# Reading a minibinder's interface with Peptidase P60

The target is Peptidase P60 from Hyphomicrobiales, possibly a single domain of it.

Target sequence: MPHTRSDIVRLARAWIGTPYHHQASARGIGTDCIGLIRGLYRELYGQEAEAAPAYSRDWAEAAGEETLLAAARRHLVEIAPADAGPGDVLVFRYRTVAVAKHAAIMATPLTMIHAIEGAPVTEVALSPWWRRHMAAAFSFPPP

Starting binder sequence: MTDEEIEEILVKRFPSLAYVREQAEKGEGGREAMENIFENVDFSKLSAEIVDKILQILEKYLPKLGISDSEFLRYAHKYEQ

Every structure and binding outcome here is a computer prediction based on a modelled interface, and none is measured.

## The binder's fifth helix and the target's Glu117 loop

In the computational model, does p.Asp69Glu + p.His77Asp tighten or loosen the complex? It loosens it, so the starting design remains the template, the best design so far on which each round builds. Binder Asp69 forms a salt bridge with target Lys101, while binder His77 rests against target Trp129 and Trp130 and hydrogen-bonds to the latter. The variant cannot be placed reliably on the target. A longer acid may misalign the bridge, or a carboxylate may sit poorly against two aromatic rings.

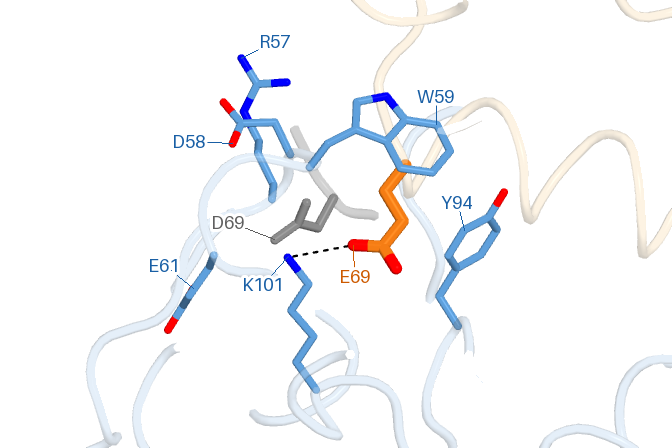
Binder p.Asp69Glu near target Arg57, Trp59 and Lys101, with the old side chain gray, the new one orange and target residues blue. Throughout, dashed lines are the polar contacts of just the one model drawn; the discussion ignores those that don't recur across predictions.

Would you expect p.Arg74Gln + p.Gln81Val to loosen the binder's hold? Yes, the predicted hold loosens, and the template stays. Binder Arg74 lies against target Ile116 and Gly118 and hydrogen-bonds to the backbone of Glu117 and Gly118, whereas binder Gln81 only grazes target Trp129. No dependable structure emerges, but the arginine had more to lose: glutamine is shorter and has fewer hydrogen-bond donors.

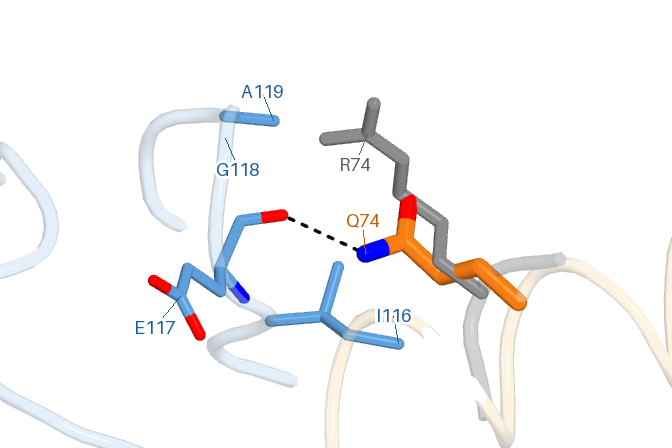
Binder p.Arg74Gln beside target Ile116, Glu117 and Gly118.

Now, p.Pro63Lys + p.Arg74Lys: good idea or bad idea for binding? Bad idea; predicted binding drops, and neither mutation is kept. Binder Pro63, in the fourth helix, has no lasting target contact, and the variant's placement is uncertain. Lysine preserves the charge at binder position 74 but lacks arginine's flat guanidinium group, which can donate to several backbone oxygens. Charge alone may be insufficient, although the proline mutation could also be responsible.

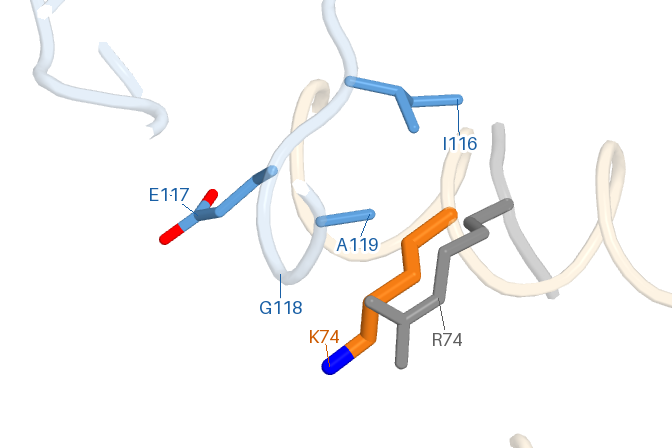
Binder p.Arg74Lys beside the target loop from Ile116 to Ala119.

## Around the target's Tyr94 and Arg95

Does p.Asp52Glu + p.Glu59Ile make this a better binder? Yes, it is predicted to, and both mutations enter the template. Previously, in the binder's fourth helix, Asp52 leaned on target Arg95, while Glu59 made a salt bridge to that arginine and a hydrogen bond to target Tyr94. Now the binder shifts, with Glu52 meeting target Val97 and Ile59 meeting target Trp59.

Binder Phe43, Leu55 and Pro63 gain contacts with target Arg95, Val97 and Asp58 respectively, and binder Gln56 leaves Arg95. Broader packing plausibly repays the lost salt bridge, though the credit cannot be divided between the mutations.

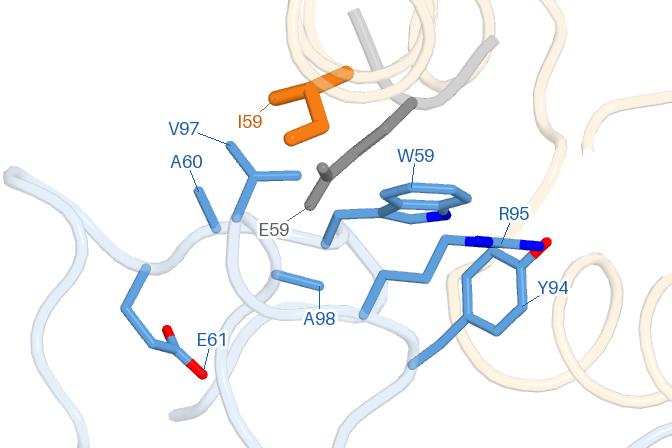
Binder p.Glu59Ile among target Trp59, Tyr94, Arg95 and Val97.

Can you tell me whether binding gets worse or better with p.Phe72Lys + p.Leu73Met? Much worse, by prediction, so the template stands. Binder Phe72 sits against target Trp59 and Tyr94, and binder Leu73 nestles among target Tyr94, His102, Trp129 and Trp130. The variant finds no convincing fit. These aromatic surroundings probably offer little to a charged lysine, and flexible methionine may fill them less snugly than branched leucine.

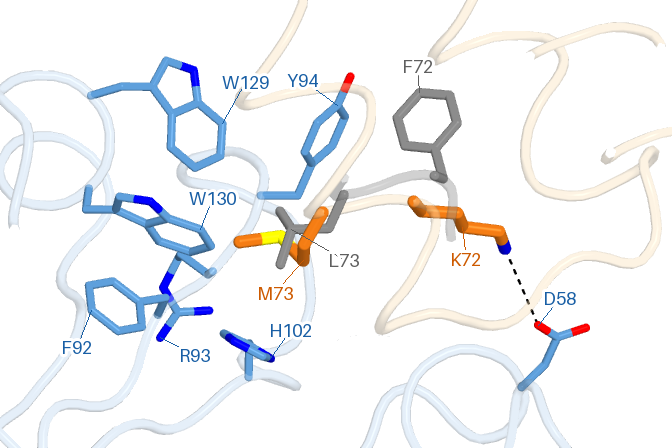
Binder p.Phe72Lys + p.Leu73Met with target Tyr94, His102, Trp129 and Trp130.

Is p.Phe43Tyr + p.Ser70Lys an upgrade? No, it is a steep predicted downgrade and is dropped. Binder Phe43 reaches from a loop to target Arg95, and binder Ser70 hydrogen-bonds to the backbone of target Glu117. Without a trustworthy structure, we can only infer that lysine is too long for serine's close approach, or that tyrosine's extra hydroxyl is hard to accommodate.

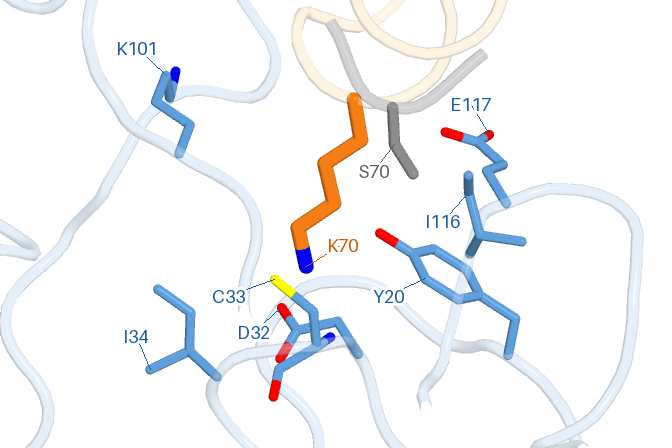
Binder p.Ser70Lys, overlaid on the template's pose, near target Tyr20, Lys101 and Glu117.

Does p.Asp69Glu + p.Glu80Leu tighten or loosen the modelled complex? It loosens it greatly, and the template is unchanged. By now binder Asp69 supplements its bridge to target Lys101 with contacts to Asp58 and Trp59 and a backbone-to-backbone hydrogen bond to Arg57. Binder Glu80 hydrogen-bonds to target Tyr94 and Trp129 and pairs with Arg95. The new arrangement is unresolved, but leucine's side chain can make none of those polar links, and glutamate may overreach at position 69.

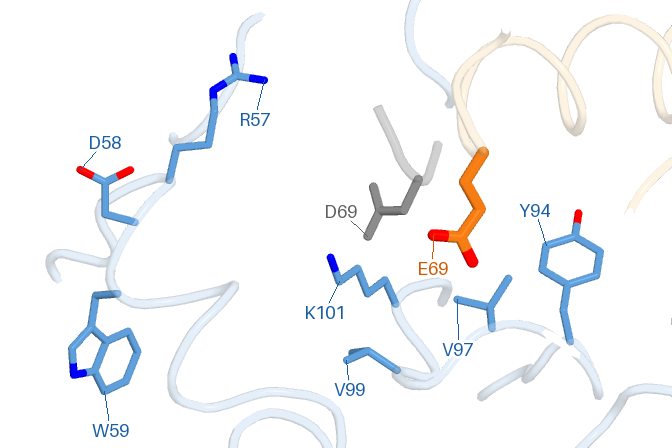
Binder p.Asp69Glu with target Arg57, Asp58, Trp59 and Lys101.

Would you expect p.Phe43Tyr + p.Leu73Tyr to loosen the hold? Yes, the computed hold loosens sharply, and both are discarded. Binder Phe43 starts against target Arg95, and binder Leu73 among the rings of target Tyr94, His102, Trp129 and Trp130. An aromatic neighborhood need not have room for another ring, so crowding is plausible. However, the variant has no reliable placement, and p.Phe43Tyr has now appeared in two unfavorable pairs.

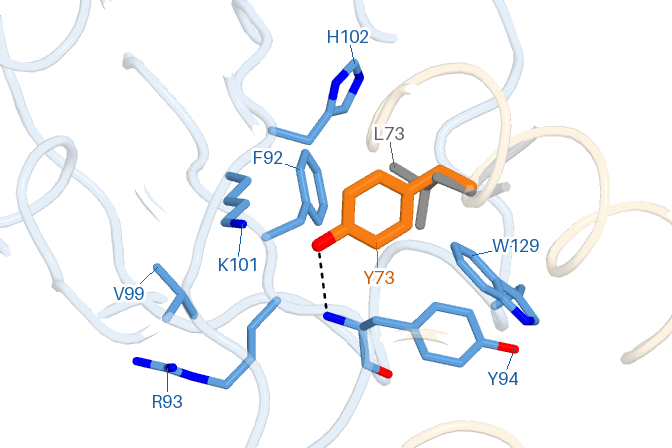
Binder p.Leu73Tyr among target Tyr94, His102 and Trp129.

How about p.Pro63Leu + p.Glu80Tyr: good idea or bad? Bad; predicted binding falls a long way, and we keep the template. Binder Pro63 touches target Asp58, while binder Glu80 links target Tyr94, Arg95 and Trp129. Tyrosine can hydrogen-bond but cannot replace the salt bridge, and removing proline may reshape the fourth helix. The modelled complex is too uncertain to distinguish these explanations.

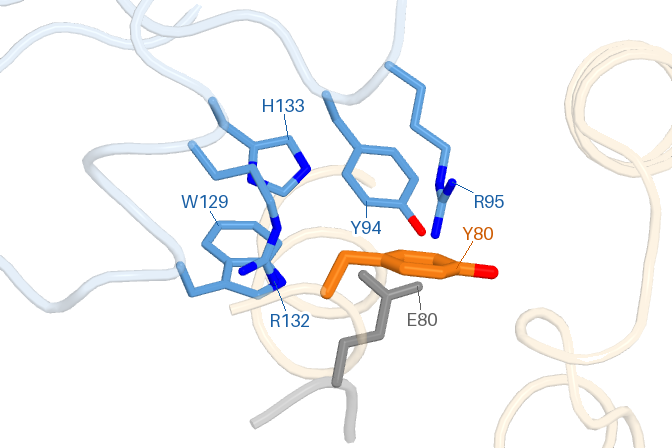
Binder p.Glu80Tyr, superimposed on the template's pose, near target Tyr94, Arg95 and Trp129.

## From the target's Glu117 to its tryptophan pair

Does p.Ser68Gly + p.Glu71Met make a better binder? Yes, according to the prediction, and this becomes the template. Binder Glu71 had placed its negative charge near target Glu117, whereas neutral Met71 settles against that residue. Binder Ser68 had hydrogen-bonded to Glu117 and rested on target Arg57, which Gly68 only brushes. Binder Arg74 also regains its packing and backbone hydrogen bond with target Gly118. Relief of charge repulsion is a reasonable explanation, though this round does not isolate it.

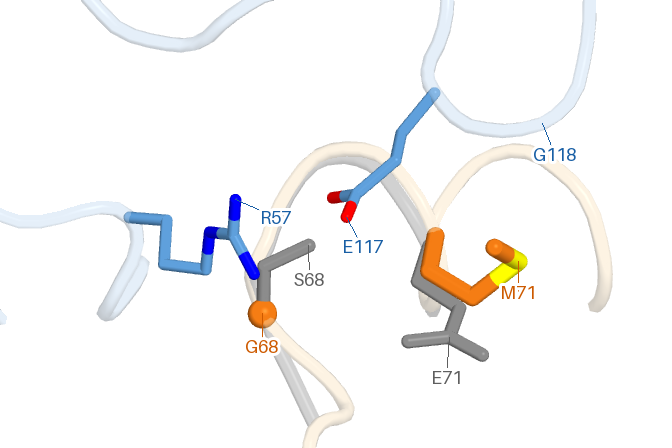
Binder p.Ser68Gly + p.Glu71Met beside target Arg57, Glu117 and Gly118.

Can you say whether binding gets worse or better with p.Asp69Leu + p.His77Lys? Far worse, the model predicts, so neither carries forward. Leucine removes the charge that binder Asp69 offers target Lys101. Lysine removes the ring that binder His77 lays against target Trp129 and Trp130, and probably its hydrogen bond to Trp130 too. Either loss could explain why no credible complex appears.

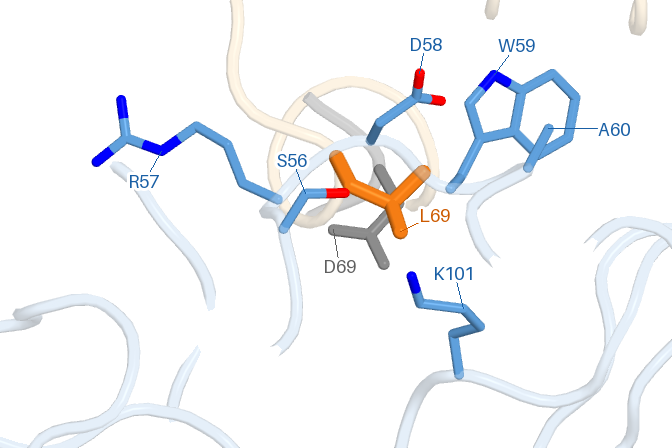
Binder p.Asp69Leu, laid onto the template's pose, near target Arg57, Trp59 and Lys101.

Is p.Ala76His + p.Glu80Met an upgrade? No, it is a large computed downgrade, and the template stays. Binder Ala76 tucks its methyl group against target Tyr94 and Trp129, the same residues to which binder Glu80 hydrogen-bonds. The variant's position is unclear, but histidine may be too bulky here, and methionine gives up the carboxylate that also pairs with target Arg95.

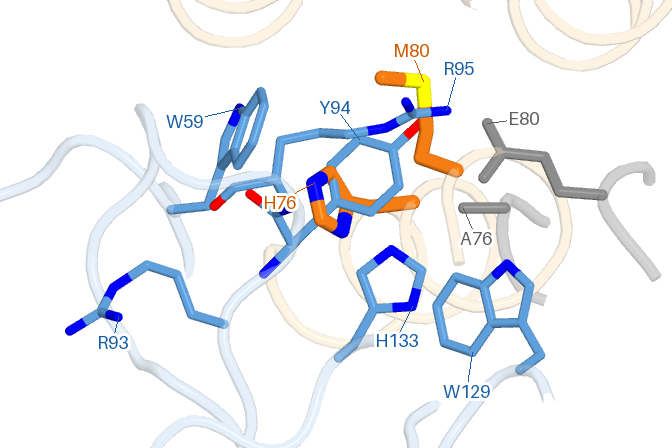
Binder p.Ala76His + p.Glu80Met, overlaid on the template's pose, with target Tyr94, Arg95 and Trp129.

In the model, does p.Val51Thr + p.Leu73Arg tighten or loosen the complex? It loosens it severely, and the pair is set aside. Binder Val51 only skims target Arg95 and Val97, while binder Leu73 presses against target Tyr94 and His102. No firm placement results. Burying arginine's charge seems the likelier cost, and it fits the earlier hints that this site prefers leucine's shape and nonpolar surface.

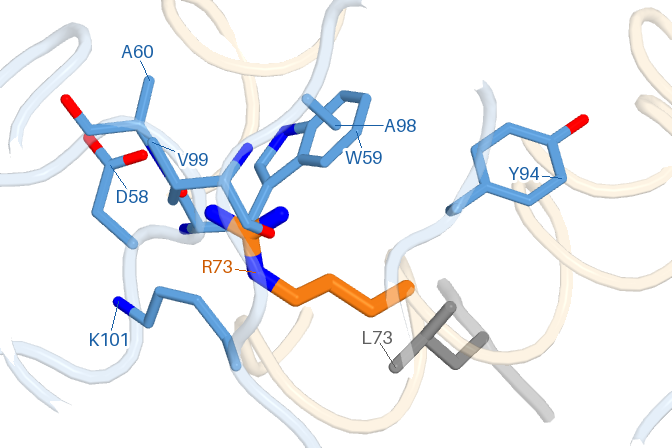
Binder p.Leu73Arg, superimposed on the template's pose, near target Trp59, Tyr94 and Lys101.

## The binder's fourth helix and the turn into the fifth

Would you expect p.Ala48Asp + p.Leu55Val to loosen the hold? No, the predicted hold tightens, and both join the template. Binder Leu55 had come to rest on target Trp59, but the shorter Val55 fits against target Tyr94, Arg95 and Val97. Binder Val51 and Glu52 gain contact with Arg95, and Glu52 adds a hydrogen bond to the backbone of target Thr96.

Binder Ala48 hardly reached target Val97, and Asp48 has no persistent partner. Valine may let the helix lie closer to the target loop, although a contribution from the new charge cannot be excluded.

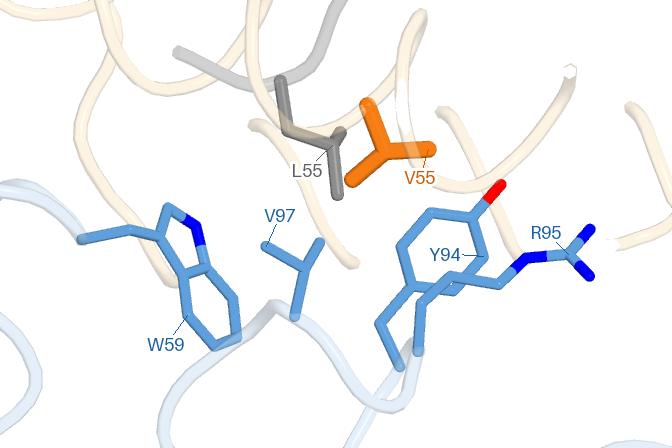
Binder p.Leu55Val among target Trp59, Tyr94, Arg95 and Val97.

Take p.Phe38Ile + p.Gly68Arg: good idea or bad for binding? Bad; expected affinity drops steeply, and the template is retained. Where binder Gly68 brushed target Arg57, Arg68 reaches target His22 and forms a salt bridge with Glu117. Meanwhile, binder Ser70 switches its hydrogen bond from that glutamate's backbone to its side chain, and binder position 38 loses a faint contact with target Tyr94. The contacts do not readily explain so large a fall. The backbone bond may matter, or Phe38 may support the binder's own fold.

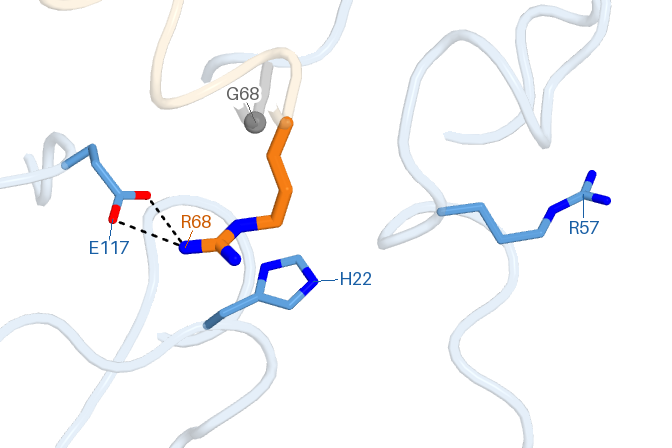
Binder p.Gly68Arg with target His22, Arg57 and Glu117.

Does p.Asp69Leu + p.His77Arg make this a better binder? No, a far worse one in the prediction, so it is not adopted. The bridge from binder Asp69 to target Lys101 again becomes impossible. Arginine can stack on tryptophan, but may be too long to copy binder His77's fit against target Trp129 and Trp130. With no dependable structure, the blame cannot be apportioned.

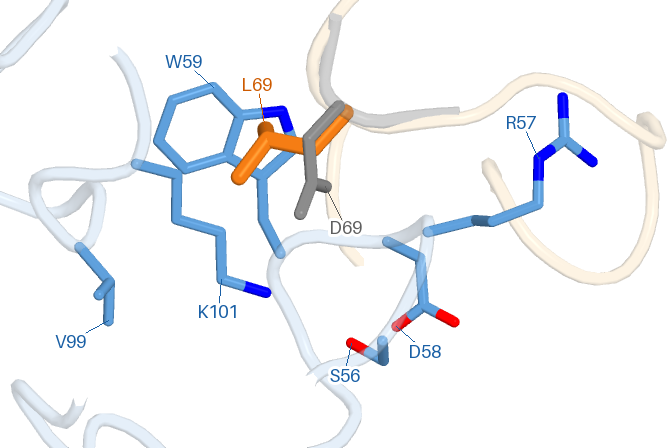
Binder p.Asp69Leu, laid onto the template's pose, beside target Arg57, Asp58 and Lys101.

Can you tell me whether p.Glu22Thr + p.Gly68Ser makes binding worse or better? Better, by prediction, and the template takes both. Restoring binder Ser68 exchanges a glancing contact with target Arg57 for a hydrogen bond to target Glu117, now with binder Met71 in place. That suggests glycine was a passenger in its earlier pairing. Binder position 22, in the second helix, has no stable target contact before or after, though it could act indirectly.

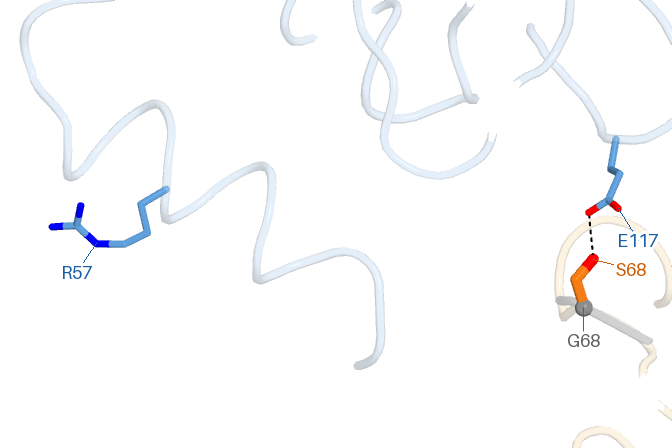
Binder p.Gly68Ser beside target Arg57 and Glu117.

Is p.Val55Leu + p.Ser70Lys an upgrade? No, it is a major predicted downgrade, and the template holds. Binder Val55's packing against target Tyr94, Arg95 and Val97 gives way to Leu55's light touch on Ala98. Binder Lys70 loses serine's bond to the target Glu117 backbone and merely grazes Tyr20, Cys33, Lys101, Ile116 and Glu117.

The binder shifts, and its Glu52 loses the backbone bonds to target Thr96 and Val97. Target Arg95 gains bonds to the backbone of binder Phe43 and Leu46 and a bridge to binder Asp48, apparently without compensating. Either larger side chain may push the binder out of place.

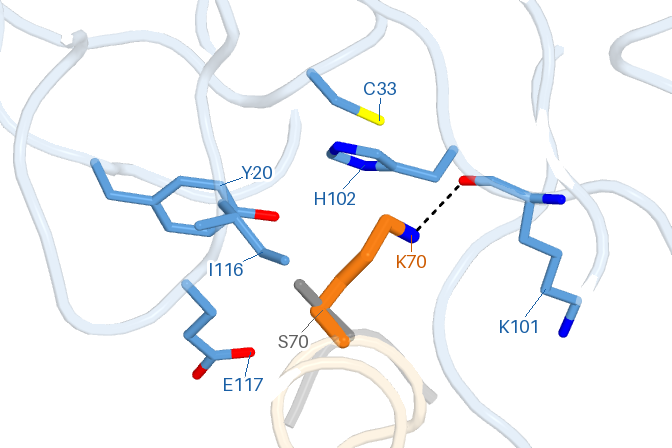
Binder p.Ser70Lys among target Tyr20, Cys33, Lys101, Ile116 and Glu117.

Does p.Glu52Asp + p.Ser68Lys tighten or loosen the computed complex? It loosens it greatly, and neither is kept. Binder Glu52 had hydrogen-bonded to the backbone of target Thr96 and Val97. The shorter Asp52 still touches Val97 but forms a salt bridge with target Arg95, as does binder Asp48, while binder Glu80 loses its own bridge there. Binder Lys68 lies against target His22, Arg57 and Glu117 without serine's hydrogen bond, and binder Ser70 releases the Glu117 backbone. New charge pairs again seem a poor exchange for backbone hydrogen bonds.

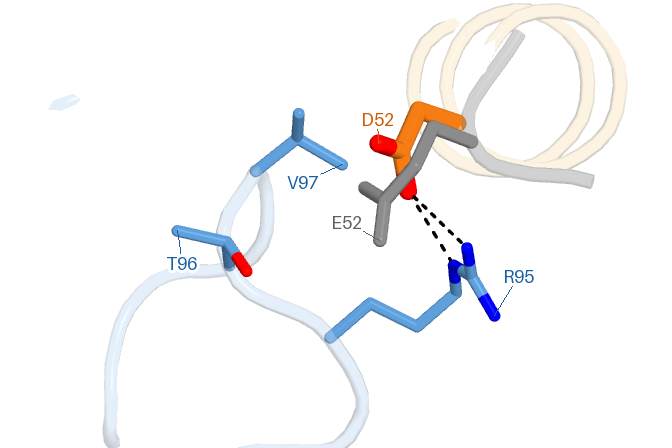
Binder p.Glu52Asp beside target Arg95, Thr96 and Val97.

## The whole interface

The best design carries p.Glu22Thr + p.Ala48Asp + p.Asp52Glu + p.Leu55Val + p.Glu59Ile + p.Glu71Met, with Ser68 restored. It is predicted to bind far better than the start, through a confidently modelled interface.

Final binder sequence: MTDEEIEEILVKRFPSLAYVRTQAEKGEGGREAMENIFENVDFSKLSDEIVEKIVQILIKYLPKLGISDSMFLRYAHKYEQ

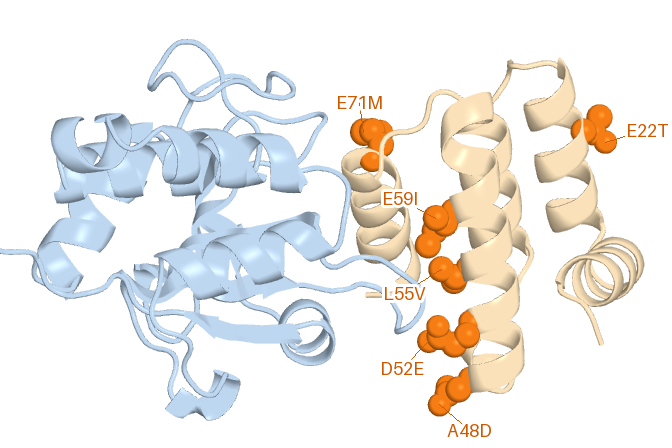
The final complex, with the target pale blue, the binder pale orange and side chains that differ from the start as orange spheres.

So what does this target want? Mutations came in pairs, so preferences at single positions are inferences. On the binder's fifth helix, the predictions favor closely fitted nonpolar side chains: Phe72, Leu73 and a small Ala76 against the aromatic patch around target Tyr94 and Trp129. Around these they favor specific polar partners, with binder Asp69 for target Lys101, binder His77 for target Trp130, and binder Glu80 for target Tyr94, Arg95 and Trp129.

At the target's Glu117 loop, they favor small hydrogen-bonding serines at binder positions 68 and 70, neutral Met71, and Arg74 reaching the target backbone. Along target Tyr94 to Ala98, they favor the binder's compact Val55, nonpolar Ile59, and Glu52, which is long enough to bond to the loop's backbone.

The predictions argue against an acid at binder position 71, long basic side chains at 68 or 70, and charge or extra bulk against the aromatic patch. They also caution against gaining a salt bridge at the cost of hydrogen bonds to the target's backbone.